# An antibody Fv against an Emiliania huxleyi cyclin-domain protein

The target was a cyclin N-terminal domain-containing protein from Emiliania huxleyi.

Target sequence: MSQRPPADYLERRQPHIQPKSREFLVDYLTETHAELRLHAESLFVTVFLLDSYLDRHEPVEARKLELVGITAMFLAAKYEE

Starting Fv, with heavy (H:) and light (L:) chains each numbered sequentially: VH: EVQLQQSGAELVKPGASVKLSCTSSGFGNSTNFMQWVKQRPEEGLEWIGRINLDYGRAKYDPKFQGKATITVDTSSNTAYLQLNSLTSEDTALYYCTRLYDTDRELKRYWGQGTLVTVSA VL: DIQMTQSPASLSASVGETVTITCRASGNIGILLSWFQQKQGKSPQLLVYSASKLADGVPSRFSGSGSGTQYSLKINSLQPEDFGTYYCQHPFLSNRTFGGGTKLEIK

Computed backbone of the complex, before any changes:
Amino acid sequence: MSQRPPADYLERRQPHIQPKSREFLVDYLTETHAELRLHAESLFVTVFLLDSYLDRHEPVEARKLELVGITAMFLAAKYEE
Amino acid sequence: EVQLQQSGAELVKPGASVKLSCTSSGFGNSTNFMQWVKQRPEEGLEWIGRINLDYGRAKYDPKFQGKATITVDTSSNTAYLQLNSLTSEDTALYYCTRLYDTDRELKRYWGQGTLVTVSA
Amino acid sequence: DIQMTQSPASLSASVGETVTITCRASGNIGILLSWFQQKQGKSPQLLVYSASKLADGVPSRFSGSGSGTQYSLKINSLQPEDFGTYYCQHPFLSNRTFGGGTKLEIK
Repeated sequence: MSQRPPADYLERRQPHIQPKSREFLVDYLTETHAELRLHAESLFVTVFLLDSYLDRHEPVEARKLELVGITAMFLAAKYEE
Repeated sequence: EVQLQQSGAELVKPGASVKLSCTSSGFGNSTNFMQWVKQRPEEGLEWIGRINLDYGRAKYDPKFQGKATITVDTSSNTAYLQLNSLTSEDTALYYCTRLYDTDRELKRYWGQGTLVTVSA
Repeated sequence: DIQMTQSPASLSASVGETVTITCRASGNIGILLSWFQQKQGKSPQLLVYSASKLADGVPSRFSGSGSGTQYSLKINSLQPEDFGTYYCQHPFLSNRTFGGGTKLEIK
């Protein structure tokens, strides 16, 4: 049982990360997920893990956002595959 | 027809720059990334970088930082690869590649490759 | 950065033989590995995705395996059309690192 982050968490919790940067990352993760032909649920879990981490973690440097997203996809793939 | 059309072969001198082009057609609502790959004669594939075709945001392999610049003209669906300060190590075949992703088909398309020859 | 080490660099085999090509990642990449086939004069084509799953139209004599840091591509009952160069690739992080390639030649 898990709770989704509030819709506006990024603006409140992550001052160094613009919403556009998250959009770009999710687009990239979506393409990578499609190319690897992972199950659809693993993309959902990836985005959930990304948002949950960013909602709960101390402010993350913008240059590390991609690493967080990729790590989330690695974990999601491990659980779903 | 889905295709990637690359610009023609280039013969250039050391120290010069070259700008290669790759035009997409038929991709519709497919994914928004174009990628560039280098292949030297008798050698393997090297990933250069990618660009988001809608926003023009590029990312590069660290090996190509400073060597390569990837840009896009969204009005013509054309991505460009500029290579600077050419040396003999830049003599290679350069591919563009893009994922075609629809309800019925998932396929990565490759351009035909552009041969760049750096010769004194 | 994740580096991919592919072996052997070249391999000679006869039609009908079984061959195995390996790829080792410098860090754990899970199942996030693809195999590509490149025939001479042609662009690369996807062969295996997610370490073990065959792309559409790929004959069942091909199989991929592995997870974590070590991966294998196996070709059973080698056919004339299977000669060419094989690459592994990790599509992750800020770069999409290819292995060095394995050239498969007819003996």

All structures and binding effects described here were computed predictions, not measurements.

## The light-chain face

The first mutant carried L:L93I in CDR-L3, where leucine had packed against the target's Ile70 (target residues take no prefix). Predicted affinity was essentially unchanged, and the starting design remained the current lead. Isoleucine kept Ile70 and also reached Tyr28 and Glu66, while L:Arg96 settled against Tyr28. The extra contacts brought no evident benefit.

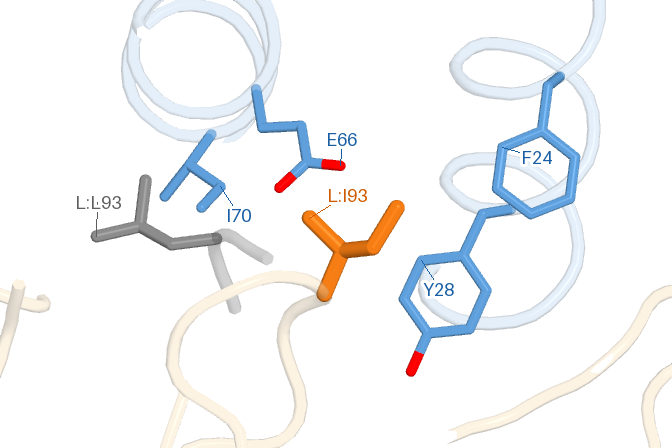
L:L93I near Tyr28, Glu66 and Ile70, with the old binder laid onto the new pose; the old side chain is gray, the new one orange and target residues blue. These views use one predicted model apiece and draw its polar contacts as dashes; a bond that most other predictions lack is treated as absent in the text.

In CDR-L1, L:L32I replaced a leucine that lay against Leu36 and Phe74. This swap was expected to reduce affinity and was dropped. The mutant could not be placed on the target with confidence. Both side chains are hydrophobic and equal in size, so isoleucine's branching close to the backbone may have fitted this patch poorly.

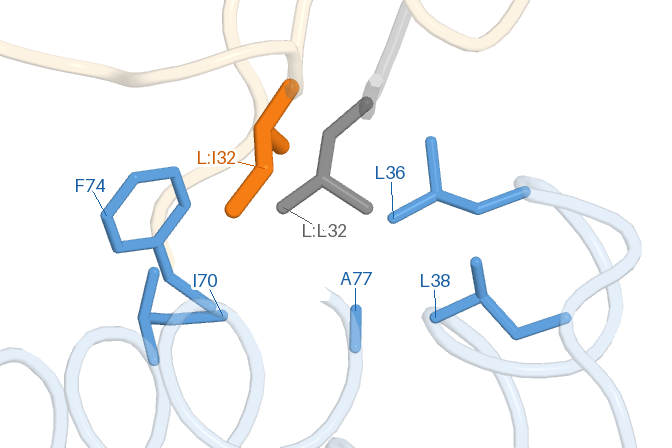
L:L32I with the target's Leu36, Ile70 and Phe74.

The framework swap L:Y49L removed a tyrosine that rested on Leu36 and Arg37. By the model, the mutant was about as likely to bind as the current lead, which stayed. Leucine touched the same residues, suggesting that a nonpolar surface could stand in for the ring. Elsewhere, changes may have balanced out: L:Lys53 gained a hydrogen bond to the Arg37 backbone, while H:Arg50 lost its salt bridge to Glu66.

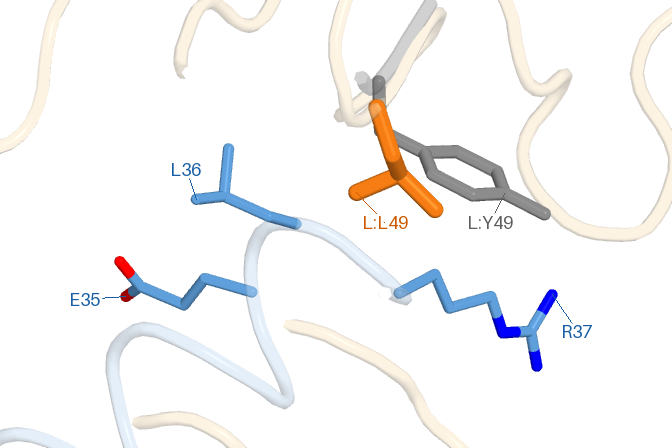
L:Y49L beside the target's Glu35, Leu36 and Arg37.

## CDR-H3 and the surroundings of Arg37

H:Leu106 in CDR-H3 packed against Ala34 and Arg37 and made a backbone hydrogen bond to Arg37. With H:L106F, predicted affinity increased greatly, and this mutant became the current lead. Phenylalanine lay against Glu35 and Arg37, and the pose shifted. H:Gln35 gained a hydrogen bond and H:Arg50 a salt bridge to Glu31, while H:Phe33 left Tyr28 and met Thr30. A flat ring suits the long side chains of glutamate and arginine, although the gain may have owed as much to the repositioning.

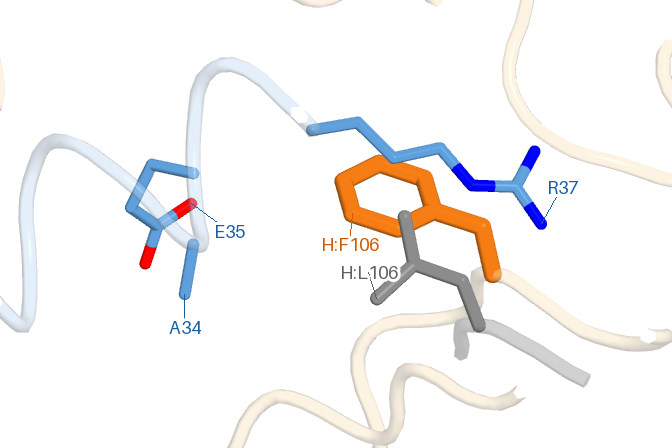
H:L106F near Ala34, Glu35 and Arg37, with the old binder laid onto the new pose.

L:D56Y changed a CDR-L2 aspartate that only grazed Arg37. The swap was predicted to leave the stability of the complex much as it was, and it was not kept. Tyrosine found no lasting contact, though H:Asp101 now packed against Arg37. The position seemed too peripheral for a larger side chain to help.

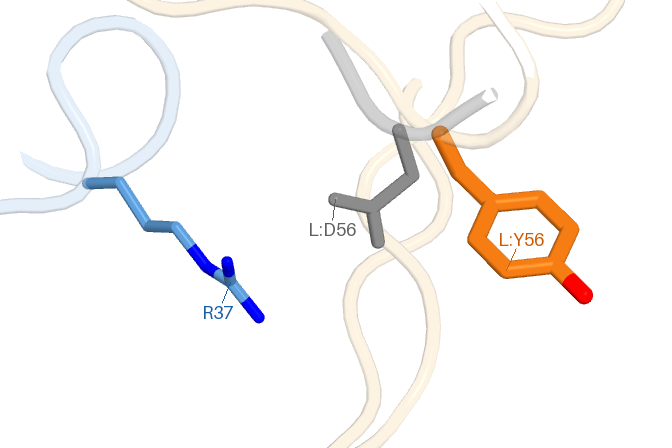
L:D56Y and the target's Arg37.

L:Y49K put lysine in place of the tyrosine lying on Leu36 and Arg37. This mutant was far less likely to bind, by the model, and was discarded. No reliable pose emerged. Since leucine had been tolerated, the likely trouble was a positive charge set beside Arg37 and against the nonpolar Leu36.

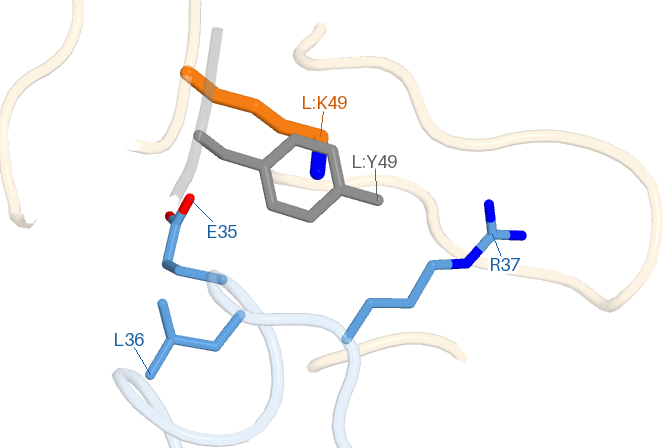
L:Y49K with the target's Glu35, Leu36 and Arg37.

Back in CDR-H3, H:D101H replaced an aspartate that formed a salt bridge with Arg37. It was predicted to destabilize the complex severely, so the current lead stood. Histidine packed on Ala34, and L:Asp56 took over the pairing with Arg37. Farther away, H:Phe33 lost Thr30, H:Asn52 lost Asp27 and H:Arg57 lost Glu23. The bulkier ring may have nudged the heavy chain out of position along the helix.

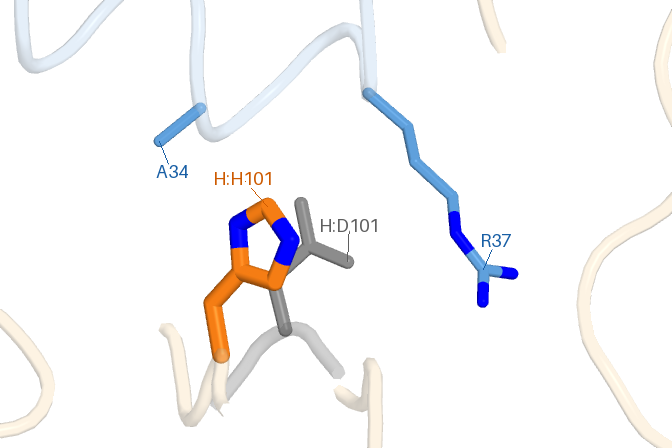
H:D101H beside the target's Ala34 and Arg37.

H:D101N exchanged the same salt-bridging aspartate for its neutral amide. The swap was expected to enhance affinity and was carried forward in the current lead. Asparagine hydrogen-bonded to the Ala34 backbone, and L:Asp56 again paired with Arg37. Unlike aspartate, asparagine can donate a hydrogen bond to a backbone carbonyl, and it probably did so without histidine's bulk. Losing the original salt bridge was therefore unlikely to explain the histidine result alone.

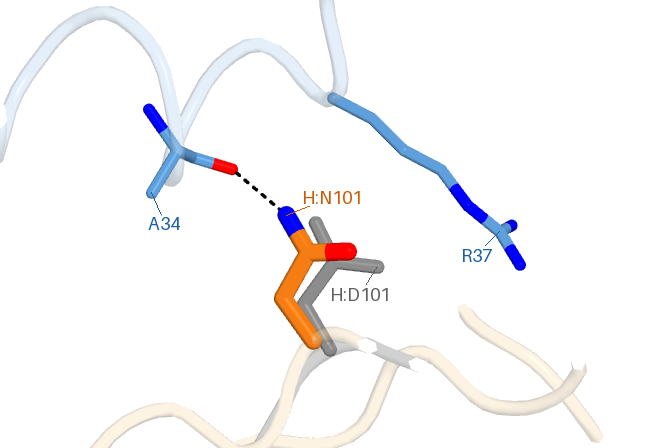
H:D101N beside the target's Ala34 and Arg37.

## CDR-L1 and Phe74

L:I31W enlarged a CDR-L1 residue that touched Phe74. Predicted affinity held about level, and the swap was set aside. Tryptophan reached Leu36 as well as Phe74, so there was apparently room for it, but covering more hydrophobic surface here earned nothing.

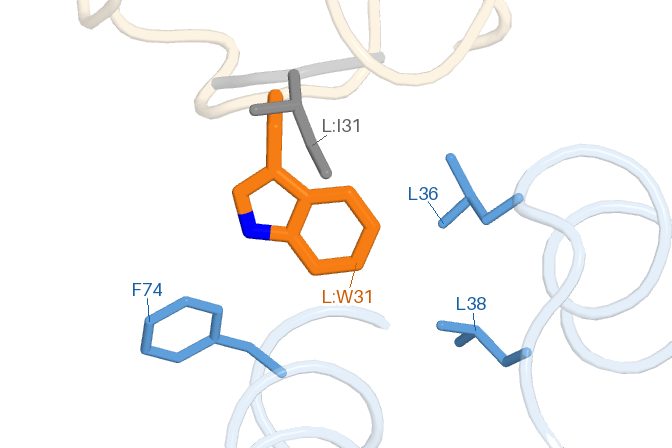
L:I31W with the target's Leu36, Leu38 and Phe74.

Next door, L:G30D added a side chain where glycine had made no consistent contact. The mutant was more likely to bind, by the model, and took over as the current lead. Aspartate packed against Phe74, which L:Ile31 released. H:Gln35 gained a hydrogen bond to Glu35, L:Pro91 made a backbone hydrogen bond to Tyr28, and L:Leu93 reached Leu25. A carboxylate is not an obvious partner for a phenyl ring, so the benefit may have come from a subtle reseating of the Fv.

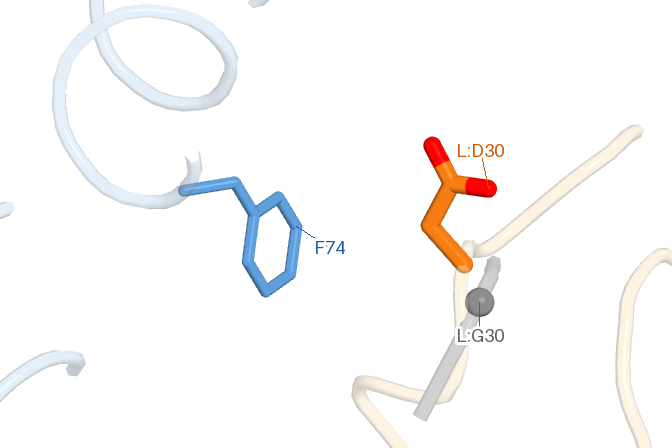
L:G30D and the target's Phe74.

## The loops along the acidic helix

H:Phe33 in CDR-H1 lay across Asp27, Thr30 and Glu31. For H:F33L, predicted affinity decreased sharply, and the phenylalanine was retained. The model gave no dependable placement for the mutant. Leucine was probably too small, or not flat enough, to span this turn of the target's helix.

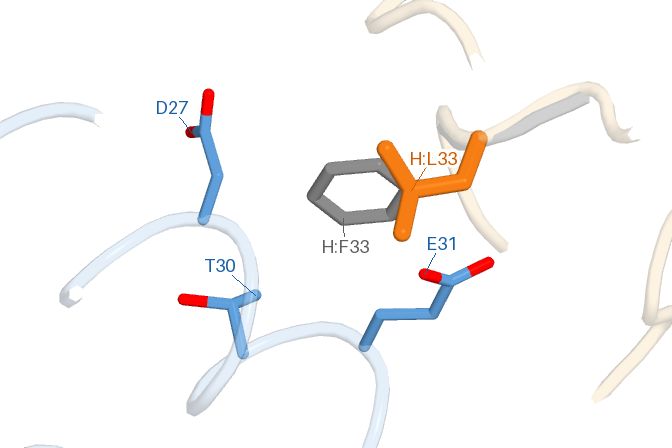
H:F33L near Asp27, Thr30 and Glu31, with the mutant laid onto the earlier design's pose.

H:N101I replaced the asparagine bonded to the Ala34 backbone. It was expected to reduce affinity drastically and was rejected. Here too the pose was uncertain. Isoleucine's branched, nonpolar side chain cannot make that hydrogen bond. Together with the aspartate and histidine results, this suggested a site suited to a compact polar residue, preferably a donor.

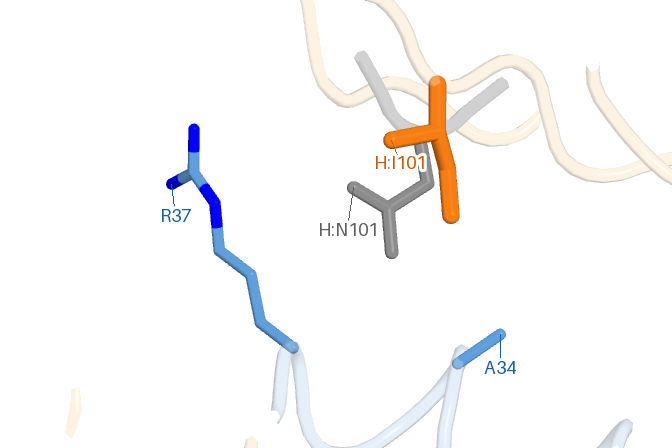
H:N101I near Ala34 and Arg37, with the mutant laid onto the earlier design's pose.

By now L:Leu93 packed on Leu25, Tyr28 and Glu66, and its backbone hydrogen-bonded to Glu66. L:L93F was predicted neither to stabilize nor to destabilize the complex appreciably, leaving the current lead in place. Phenylalanine preserved those contacts and added Phe24. As with isoleucine earlier, a wider reach from this position seemed to matter little.

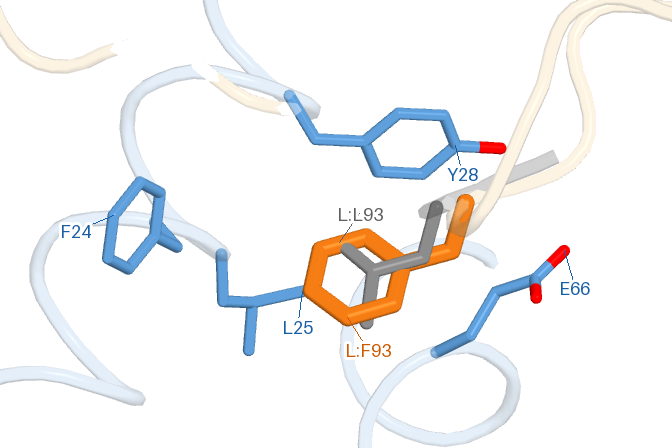
L:L93F among the target's Phe24, Leu25, Tyr28 and Glu66.

H:F106Y added a hydroxyl to the ring resting on Glu35 and Arg37. Little change in affinity was expected, and the swap was not adopted. Tyrosine kept the packing and hydrogen-bonded to the Glu35 backbone, while H:Arg50 gained a salt bridge to Asp27. The ring was probably what counted, with the new bond perhaps only repaying the cost of taking the hydroxyl out of water.

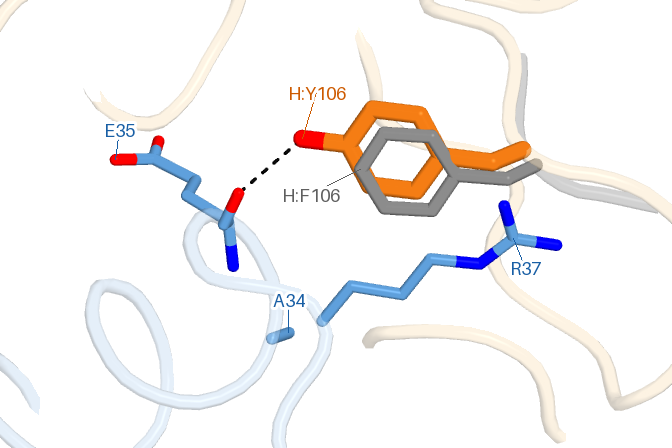
H:F106Y with the target's Ala34, Glu35 and Arg37.

In CDR-H1, H:N29F altered an asparagine that had no regular partner on the target. The mutant was about equally likely to bind, by the model, and the current lead was kept. Phenylalanine did not engage the target either, although nearby H:Thr31 touched Ala34. The position appeared to lie outside the interface.

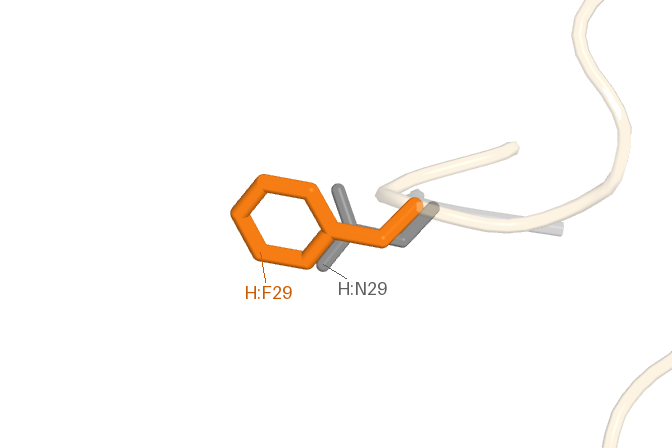
H:N29F, with no target residue close enough to be drawn.

L:D56Q removed the charge from the aspartate now paired with Arg37. Predicted affinity hardly moved, and aspartate stayed. Glutamine had no stable contact with the target, so this salt bridge, probably exposed to water at the rim, seemed to be worth little.

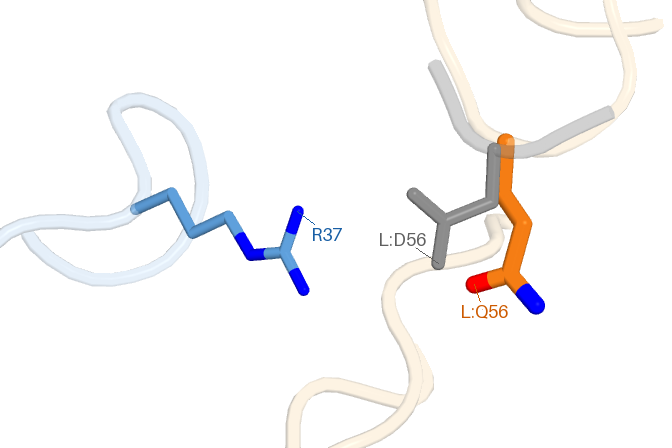
L:D56Q and the target's Arg37.

L:L93Q made a polar residue of the leucine lying against Leu25, Tyr28 and Glu66. It was expected to have little effect on affinity and was not taken forward. Glutamine lost Leu25 but kept Tyr28, Glu66 and the backbone hydrogen bond. That bond needs no particular side chain, which may partly explain the tolerance here.

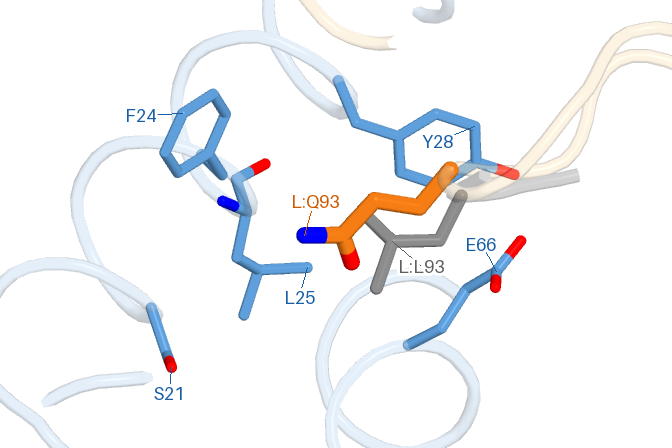
L:L93Q among the target's Phe24, Leu25, Tyr28 and Glu66.

H:Q35T shortened the CDR-H1 glutamine that hydrogen-bonded to Glu31 and Glu35. The swap was predicted to destabilize the complex greatly, and glutamine was retained. Threonine made no sustained contact. H:Lys59 also lost Phe24, and L:Leu93 lost both Leu25 and its backbone bond to Glu66. Although polar, threonine was probably too short to reach the glutamates, loosening the wider interface.

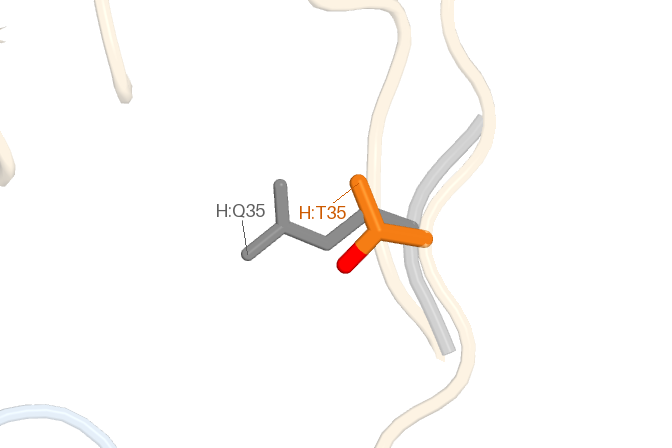
H:Q35T with the old binder laid onto the new pose and no target residue close enough to be drawn.

## The whole interface

The best design overall combined H:L106F, H:D101N and L:G30D. Its predicted affinity was far higher than that of the start, and its modelled interface was moderately confident.

Final sequences: VH: EVQLQQSGAELVKPGASVKLSCTSSGFGNSTNFMQWVKQRPEEGLEWIGRINLDYGRAKYDPKFQGKATITVDTSSNTAYLQLNSLTSEDTALYYCTRLYNTDREFKRYWGQGTLVTVSA VL: DIQMTQSPASLSASVGETVTITCRASGNIDILLSWFQQKQGKSPQLLVYSASKLADGVPSRFSGSGSGTQYSLKINSLQPEDFGTYYCQHPFLSNRTFGGGTKLEIK

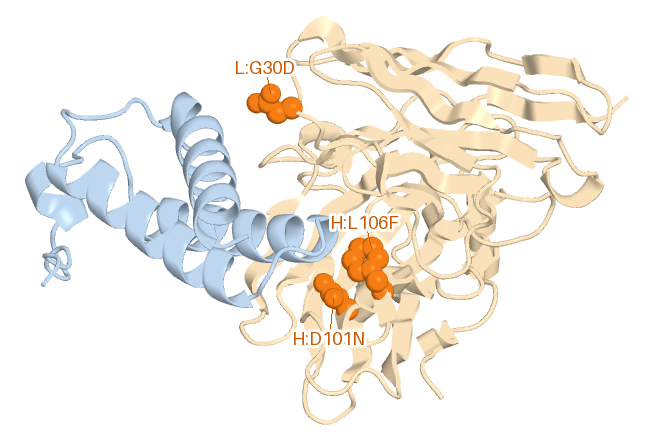
The whole final complex, with the target pale blue, the binder pale orange and side chains that differ from the start as orange spheres.

The predictions favored a binder centered on the target's stretch from Asp27 to Arg37. They called for an aromatic ring at H:33 over Asp27, Thr30 and Glu31, and another, phenylalanine or tyrosine, at H:106 against Glu35 and Arg37. A long hydrogen-bonding side chain at H:35 reached Glu31 and Glu35, and a compact donor at H:101 met the Ala34 backbone. H:Arg50, H:Arg57, H:Arg108 and L:Arg96 complemented the acidic surface, though none was tested by a swap.

On the light chain, the model preferred leucine at L:32 against Leu36, Ile70 and Phe74, an uncharged, largely nonpolar residue at L:49, and aspartate over glycine at L:30. Positions L:31, L:56, L:93 and H:29 tolerated the swaps tried, and added bulk there brought no predicted gain. The changes to avoid were a positive charge at L:49, branching near the backbone at L:32, a bulky or hydrophobic residue at H:101, and shorter side chains at H:33 or H:35.